A tyrosine on a loop, next to a tryptophan, is the landmark of this site on adenosylcobinamide-phosphate guanylyltransferase from Bacillales. Every structure and every effect on binding described here is computed, and none is measured.

Target sequence: MHFVTGGYFNGKRNWVKENYTADQWISAYNNAALIEDDSLFSGSTVVLEGLEQWTKNLSEKMVLDEARVYLSRIFDRWLQWEKEDACRRLIIIGTDITKGIVPMEKADRNWRDLTGWVYQDLVTRCSRVDIIWYGLPQTIKGGDNK

Starting minibinder, 74 residues: GFYEKYGLQPPTDEEFEIAKRLAKKFGKSKKNRNKLISNLQDLIEYVKEYYEDKKEAKEIISKYSELIEIAKAQ

The two are predicted to dock like this:
Amino acid sequence: MHFVTGGYFNGKRNWVKENYTADQWISAYNNAALIEDDSLFSGSTVVLEGLEQWTKNLSEKMVLDEARVYLSRIFDRWLQWEKEDACRRLIIIGTDITKGIVPMEKADRNWRDLTGWVYQDLVTRCSRVDIIWYGLPQTIKGGDNK
Amino acid sequence: GFYEKYGLQPPTDEEFEIAKRLAKKFGKSKKNRNKLISNLQDLIEYVKEYYEDKKEAKEIISKYSELIEIAKAQ
Repeated sequence: MHFVTGGYFNGKRNWVKENYTADQWISAYNNAALIEDDSLFSGSTVVLEGLEQWTKNLSEKMVLDEARVYLSRIFDRWLQWEKEDACRRLIIIGTDITKGIVPMEKADRNWRDLTGWVYQDLVTRCSRVDIIWYGLPQTIKGGDNK
Repeated sequence: GFYEKYGLQPPTDEEFEIAKRLAKKFGKSKKNRNKLISNLQDLIEYVKEYYEDKKEAKEIISKYSELIEIAKAQ
């Protein structure tokens, strides 16, 4: 799995479009639900966009520790789907919302905390991680660095 | 808005050191230099028009302007 992160307006979506031809693009910003059932994936290259939006929804519905465990199980299913076929590529895009001013609202703090934990759990499962800075990638895990 | 508060915060000193190294690296290629400068100019314009905290806005604009100058100098 390839995790692509960074702040808002840093060009994550465009960078992924330049580096992959997606067969399916599932975006939380278009009100797409979190895909739990990998039978809903189509083609070989799938992009899941807006992970921070799915963690927002879960942080409002669940106890945070339970939401984290739930998402960890989903990540394991996603990883298994990708491993079943060498042609499969799963790209996950998530905005880094842990920067800046600590939110005053409890719901926003819960969202920030869950997103941070979930991103750490996702990084451990990904073979590649990039932070996008102003349209430019910083590869922090994996990649070709010979 | 909400995304501006969480996405366009002033970079930390550590983040800015990383951004400066990337500006130097990508500034050596005409294509990457032009892309970086264009993206930073768009962000500066957005911050000028929509960013609520004017002290932070000045800091962000100053840092993005410095990255543009670093990229141009390569």

That tyrosine is target Y134, and the binder's second and third helices gather around it. Helix 1 lies against target W133, while the binder's opening loop reaches target Y8 and F9. Target residues are always labelled as such, and all others belong to the binder.

Problem: What happens if we combine Q9->E, L22->K and K54->E?

Solution: The design ranks lower than the start and has no reliable placement on the target. Loop residues Q9 and K54 make little or no contact, whereas L22 in helix 1 rests on target W133. Disturbing that contact may matter, but the three replacements cannot be separated.

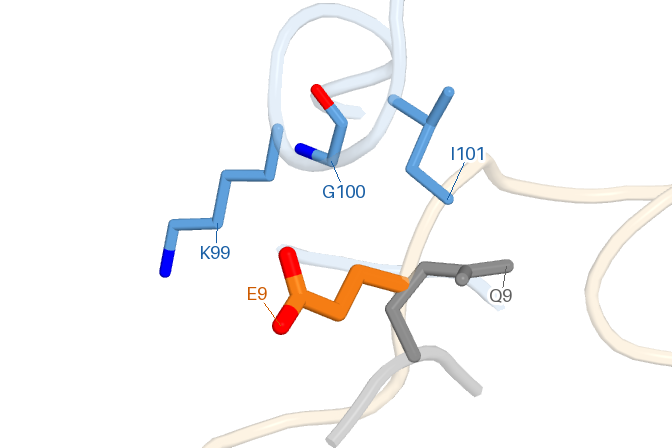
Q9->E near target K99 and G100, with the old side chain gray, the new one orange and target residues blue. Here and below, any dashes link polar atoms that lie close in one sampled model; the text follows the consensus of the predictions, so the two can differ.

Problem: How does Q9->E fare alongside K31->E and N39->F?

Solution: It ranks about level, so we keep the start. In helix 2, F39 trades asparagine's hydrogen bond to the target Y134 backbone for broader packing. E9 only grazes target K99, and position 31 has no lasting contact either way.

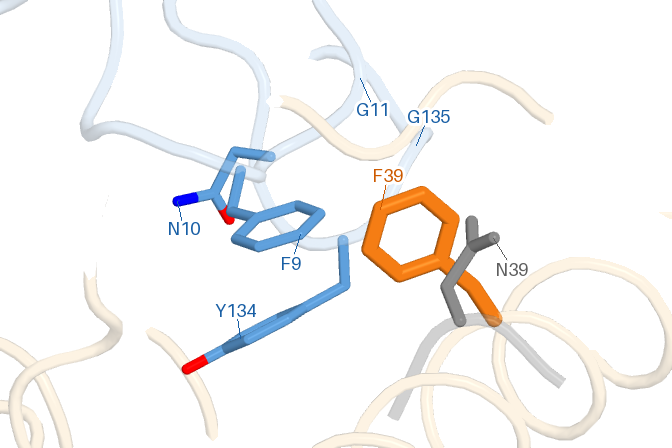
N39->F among target N10, G11, Y134 and G135.

Problem: What do I18->V, E56->D and Y64->L do together?

Solution: They are predicted to diminish binding, leaving the pose uncertain. I18 in helix 1 meets target W133, Y64 in helix 3 meets target Y134, and E56 has no steady partner. Smaller side chains may cover those rings less well.

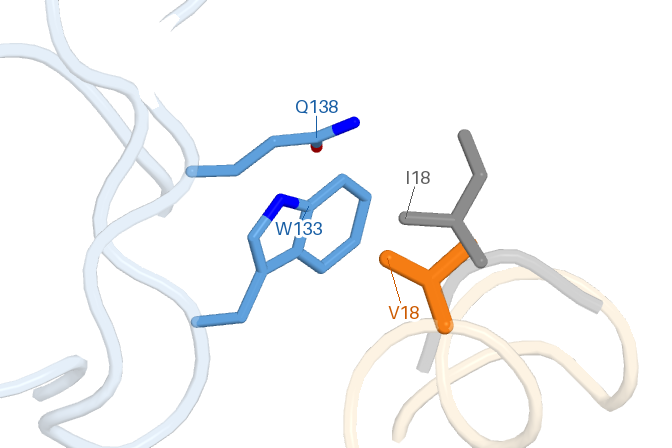
I18->V beside target W133 and Q138.

Problem: What about K35->A alone?

Solution: It comes out behind in the prediction, without a dependable pose. From helix 2, K35 forms a salt bridge with target E18 and a hydrogen bond to the backbone of target G135. Alanine's methyl group can make neither, which probably explains the loss.

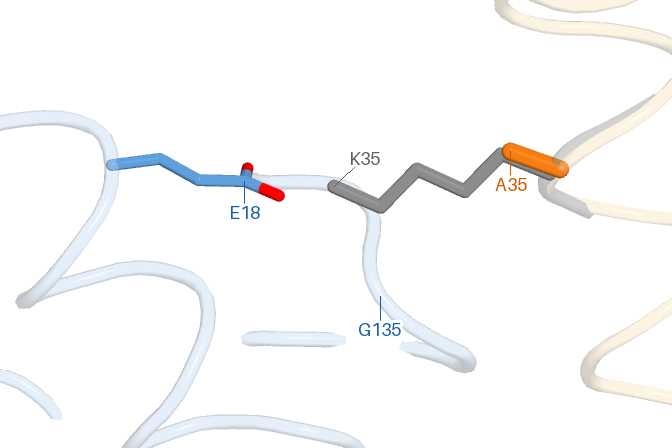
K35->A overlaid on the earlier pose, with target E18 and G135.

Problem: And N39->F alone?

Solution: This ranks higher and becomes the best design so far. The backbone hydrogen bond goes, but the ring lies against target N10, G11, Y134 and G135. Glycines leave backbone exposed, plausibly a good seat for a flat ring. K35 and L36 also gain packing, while L43 leaves target F9. The earlier companions, Q9->E and K31->E, apparently cancel the benefit between them.

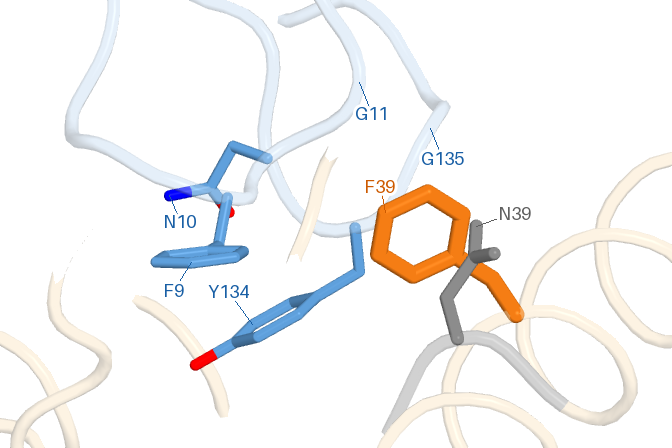
N39->F with target F9, N10, G11, Y134 and G135.

Problem: With F39 carried forward, what follows from Y6->S and L22->F?

Solution: The pair is predicted to be harmful. F22 keeps leucine's contacts with target W133 and Q138, but S6 loses the loop tyrosine's packing against target Y8. That loss is a possible cause, though neither replacement is tested alone.

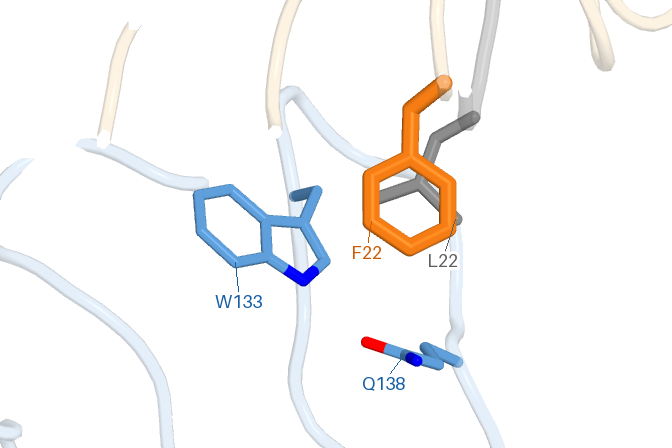
L22->F beside target W133 and Q138.

Problem: Where does L22->K rank by itself?

Solution: Far lower, with no trustworthy pose. Leucine offers target W133 and Q138 a compact, nonpolar surface. In this version of the binder, a flexible, charged lysine seems unable to stand in for it.

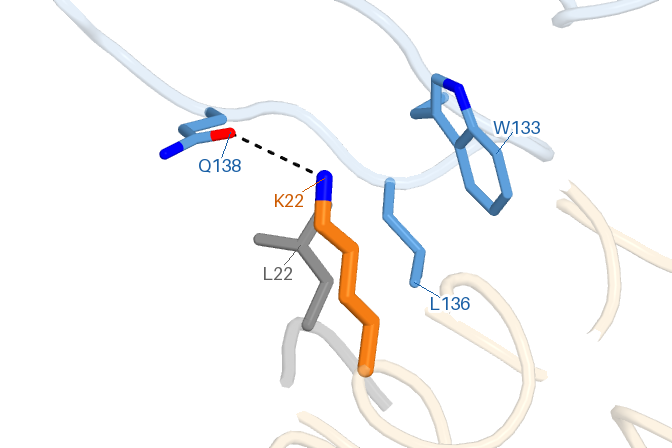
L22->K near target W133, L136 and Q138.

Problem: What should we expect from E15->Q, I18->W and L36->M?

Solution: The design falls far behind in the prediction and cannot be placed with confidence. E15 lies against target K99 and W133, I18 against the same tryptophan, and L36 against target Y134 and L136. Lost charge, added bulk or extra flexibility could each upset that fit.

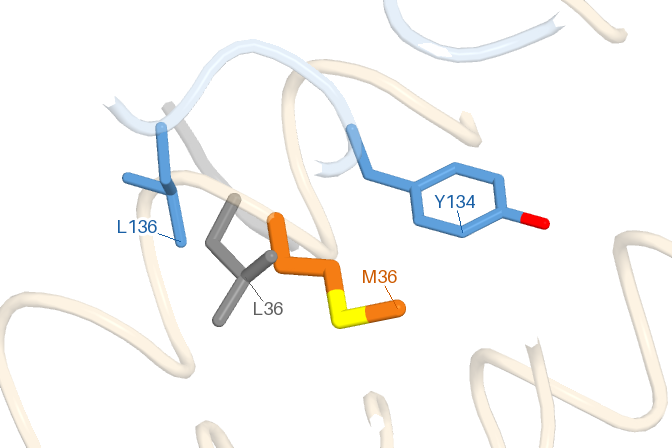
L36->M beside target Y134 and L136.

Problem: How do Y6->H, G7->L and L36->V compare with the best design so far?

Solution: They rank lower. H6 keeps target Y8, and both H6 and L7 pack against target F9, but L8 loses that ring. In helix 2, the shorter V36 retains target L136 and no longer reaches target Y134. The new contacts apparently fail to repay the lost ones.

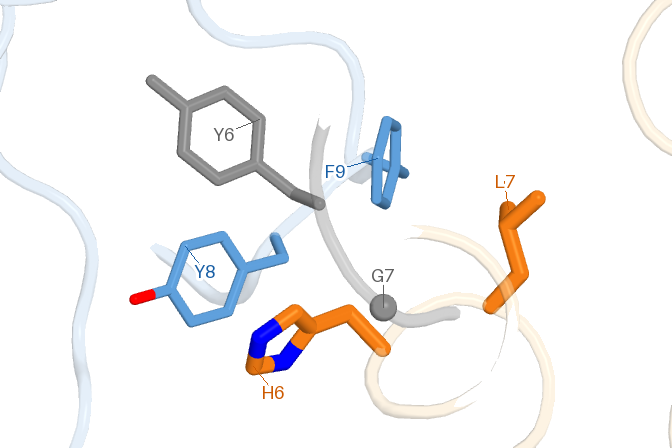
Y6->H and G7->L near target Y8 and F9, with the old binder overlaid on the new pose.

Problem: What comes of L8->I, E15->R and F26->L?

Solution: Predicted binding diminishes sharply, and no clear pose emerges. The replacements reshape the contact with target F9, reverse a charge beside target K99, and take a helix 1 ring away from target L136 and P137. Any of these could contribute.

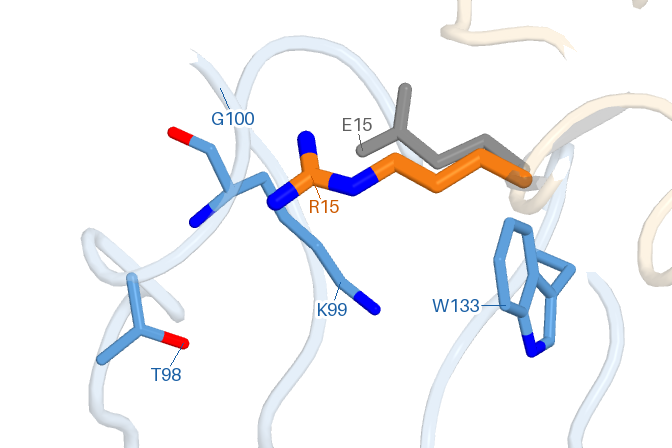
E15->R overlaid on the earlier pose, with target K99 and W133.

Problem: What if E15->R is paired with F2->P?

Solution: This ranks lower. Position 2 has no steady contact before or after. R15 still packs against target K99 and W133, but now puts a positive charge beside that lysine, so repulsion is a reasonable inference.

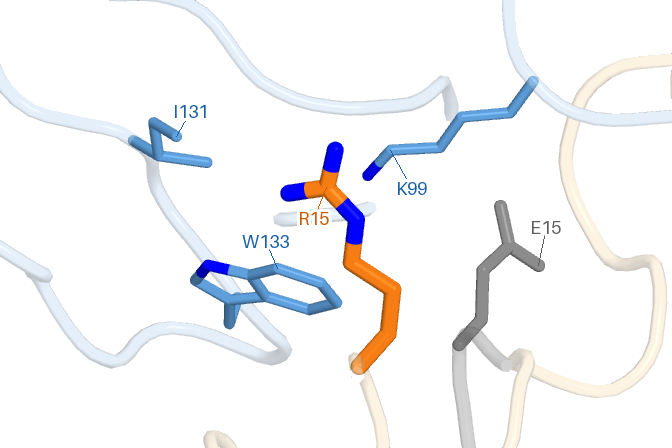
E15->R near target K99, I131 and W133.

Problem: Which way do Y6->E, P10->K and L22->K move the prediction?

Solution: They come out ahead, and all three join the best design so far. E6 still meets target Y8, while position 10 stays free. K22 lies on target W133 and hydrogen-bonds to target Q138, as lysine's long stem and polar tip allow.

The binder shifts, bringing F26 and L36 onto target W133 in place of E15 and I18. Since L22->K alone ranks far lower, its effect appears to depend on the accompanying loop replacements.

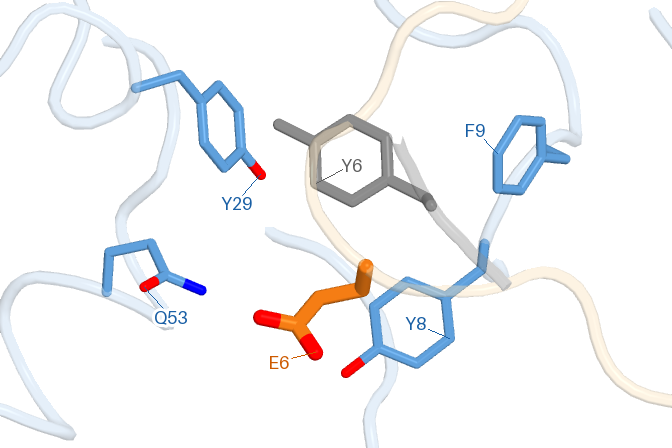
Y6->E with target Y8, F9, Y29 and Q53.

Problem: From here, what do E4->F and E15->D bring?

Solution: A lower rank and a shifted pose. In the loop, E4 makes a salt bridge with target K12 and a hydrogen bond to the target F9 backbone. F4 can make neither and merely brushes target F9. D15 loses only faint contacts, so position 4 is the likelier cause.

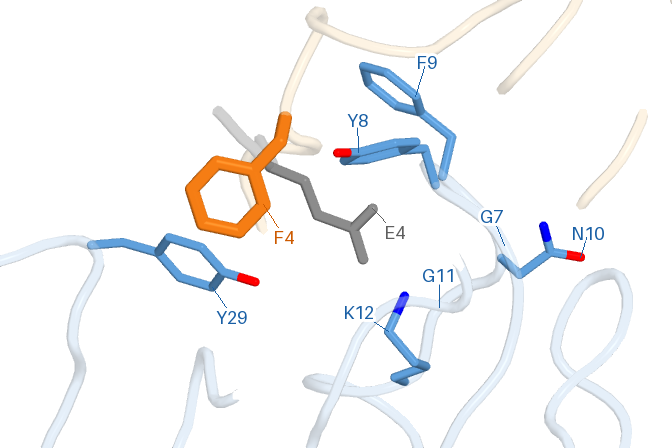
E4->F near target Y8, F9, K12 and Y29.

Problem: How does a design with K5->A, Q9->E and Y64->F perform?

Solution: It ranks far lower, with its placement unresolved. Of the original residues, only Y64 holds a steady contact, with target Y134. Its hydroxyl may matter, but the contacts do not explain so large a drop.

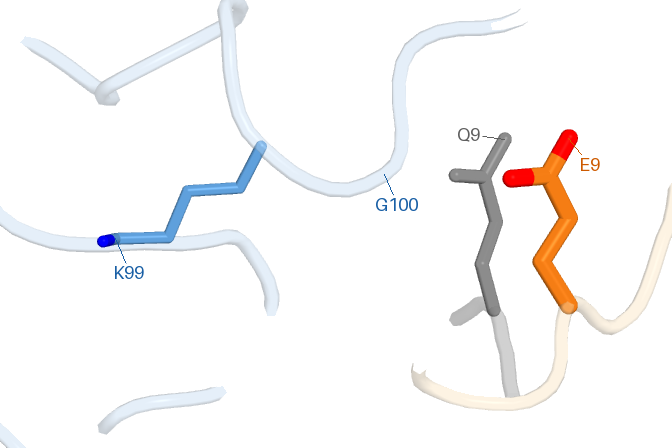
Q9->E overlaid on the earlier pose, with target K99 and G100.

Problem: What is the effect of N32->Y with F39->L in helix 2?

Solution: The pair is predicted to be very harmful and yields no convincing pose. Leucine probably cannot match the spread of F39 over target N10, G11, Y134 and G135. Tyrosine might also crowd target L136, where N32 rests.

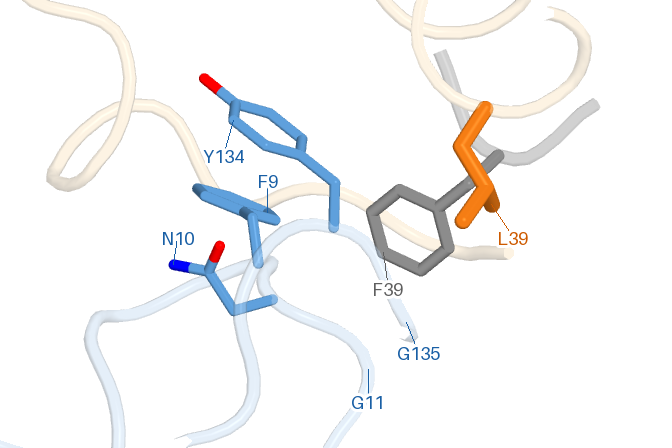
F39->L among target N10, G11, Y134 and G135.

Problem: What about Q9->E with P11->F in the opening loop?

Solution: These are predicted to boost binding, and both are carried forward. Neither original residue has a steady contact. Now E9 packs against target F9 and Y134 and hydrogen-bonds to the latter, which F11 only skims.

As the pose shifts, Y3, E4 and K5 gain packing, E6 and L8 lose theirs, and K35 gives up its salt bridge. Removing proline may let the loop bring E9 into reach, though neither replacement is isolated.

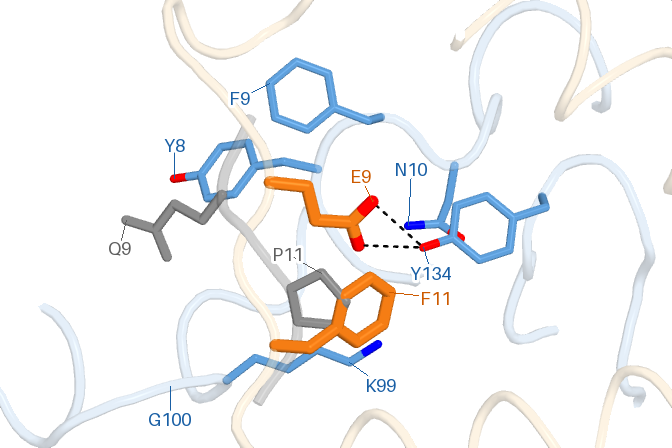
Q9->E and P11->F near target F9, K99 and Y134.

Problem: How does helix 2 take L40->K?

Solution: The design comes out far behind in the prediction, lacking a credible pose. L40 sits against target Y134 among other nonpolar side chains, where lysine would probably bury a charge without a partner.

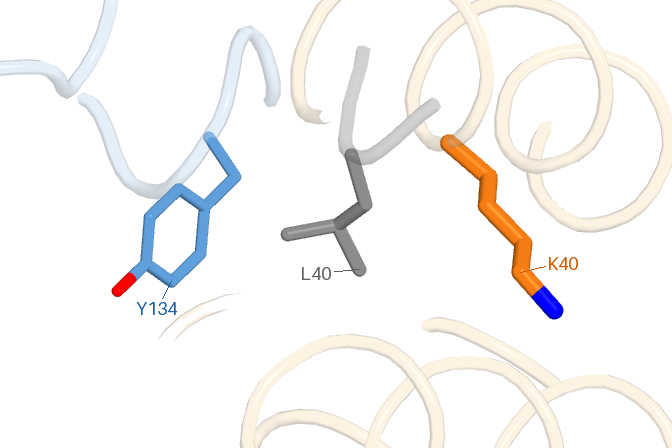
L40->K overlaid on the earlier pose, with target Y134.

Problem: What does K5->A do on its own?

Solution: It is predicted to be harmless, ranking about the same, and is not kept. Alanine still touches target Y8, suggesting that this loop contact needs neither lysine's length nor its charge.

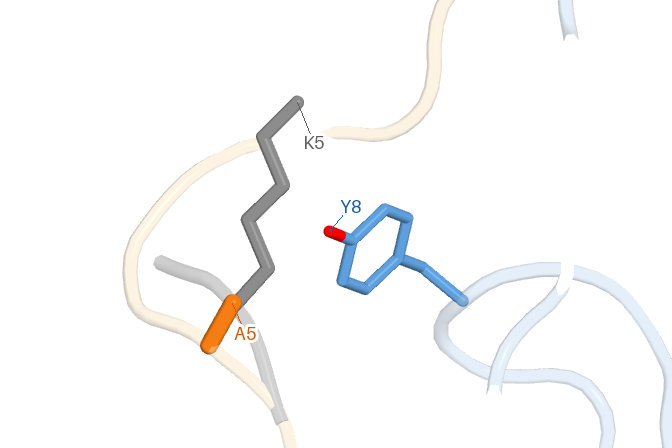
K5->A beside target Y8.

The best design overall carries Y6->E, Q9->E, P10->K, P11->F, L22->K and N39->F. It ranks far higher than the start, and its interface is predicted with confidence.

Final sequence: GFYEKEGLEKFTDEEFEIAKRKAKKFGKSKKNRNKLISFLQDLIEYVKEYYEDKKEAKEIISKYSELIEIAKAQ

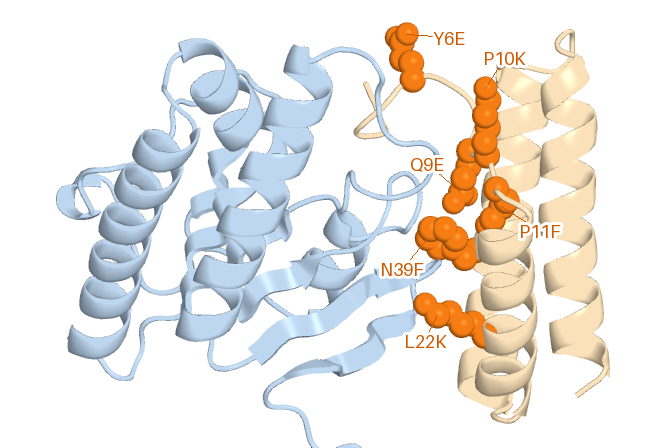
The final complex, with the target pale blue, the binder pale orange and side chains that differ from the start as orange spheres.

What, then, does this target want? The predictions favor a largely nonpolar cradle for target Y134, built from L36, F39, L40, L43 and Y64. The clearest single gain is the aromatic ring at 39, which spans two target loops. F26 and L36 cover target W133 and L136, while position 22 takes leucine or, in company with E6 and K10, lysine.

Around that core, they favor glutamate at 4 for target K12, glutamate at 9 alongside F11 for target Y134, glutamate at 15 for the target G100 backbone, and lysine over alanine at 35. They disfavor positive charge at 40 and probably at 15. Designs that shrink 26, 36, 39 or 64 also rank lower, though always with other replacements present.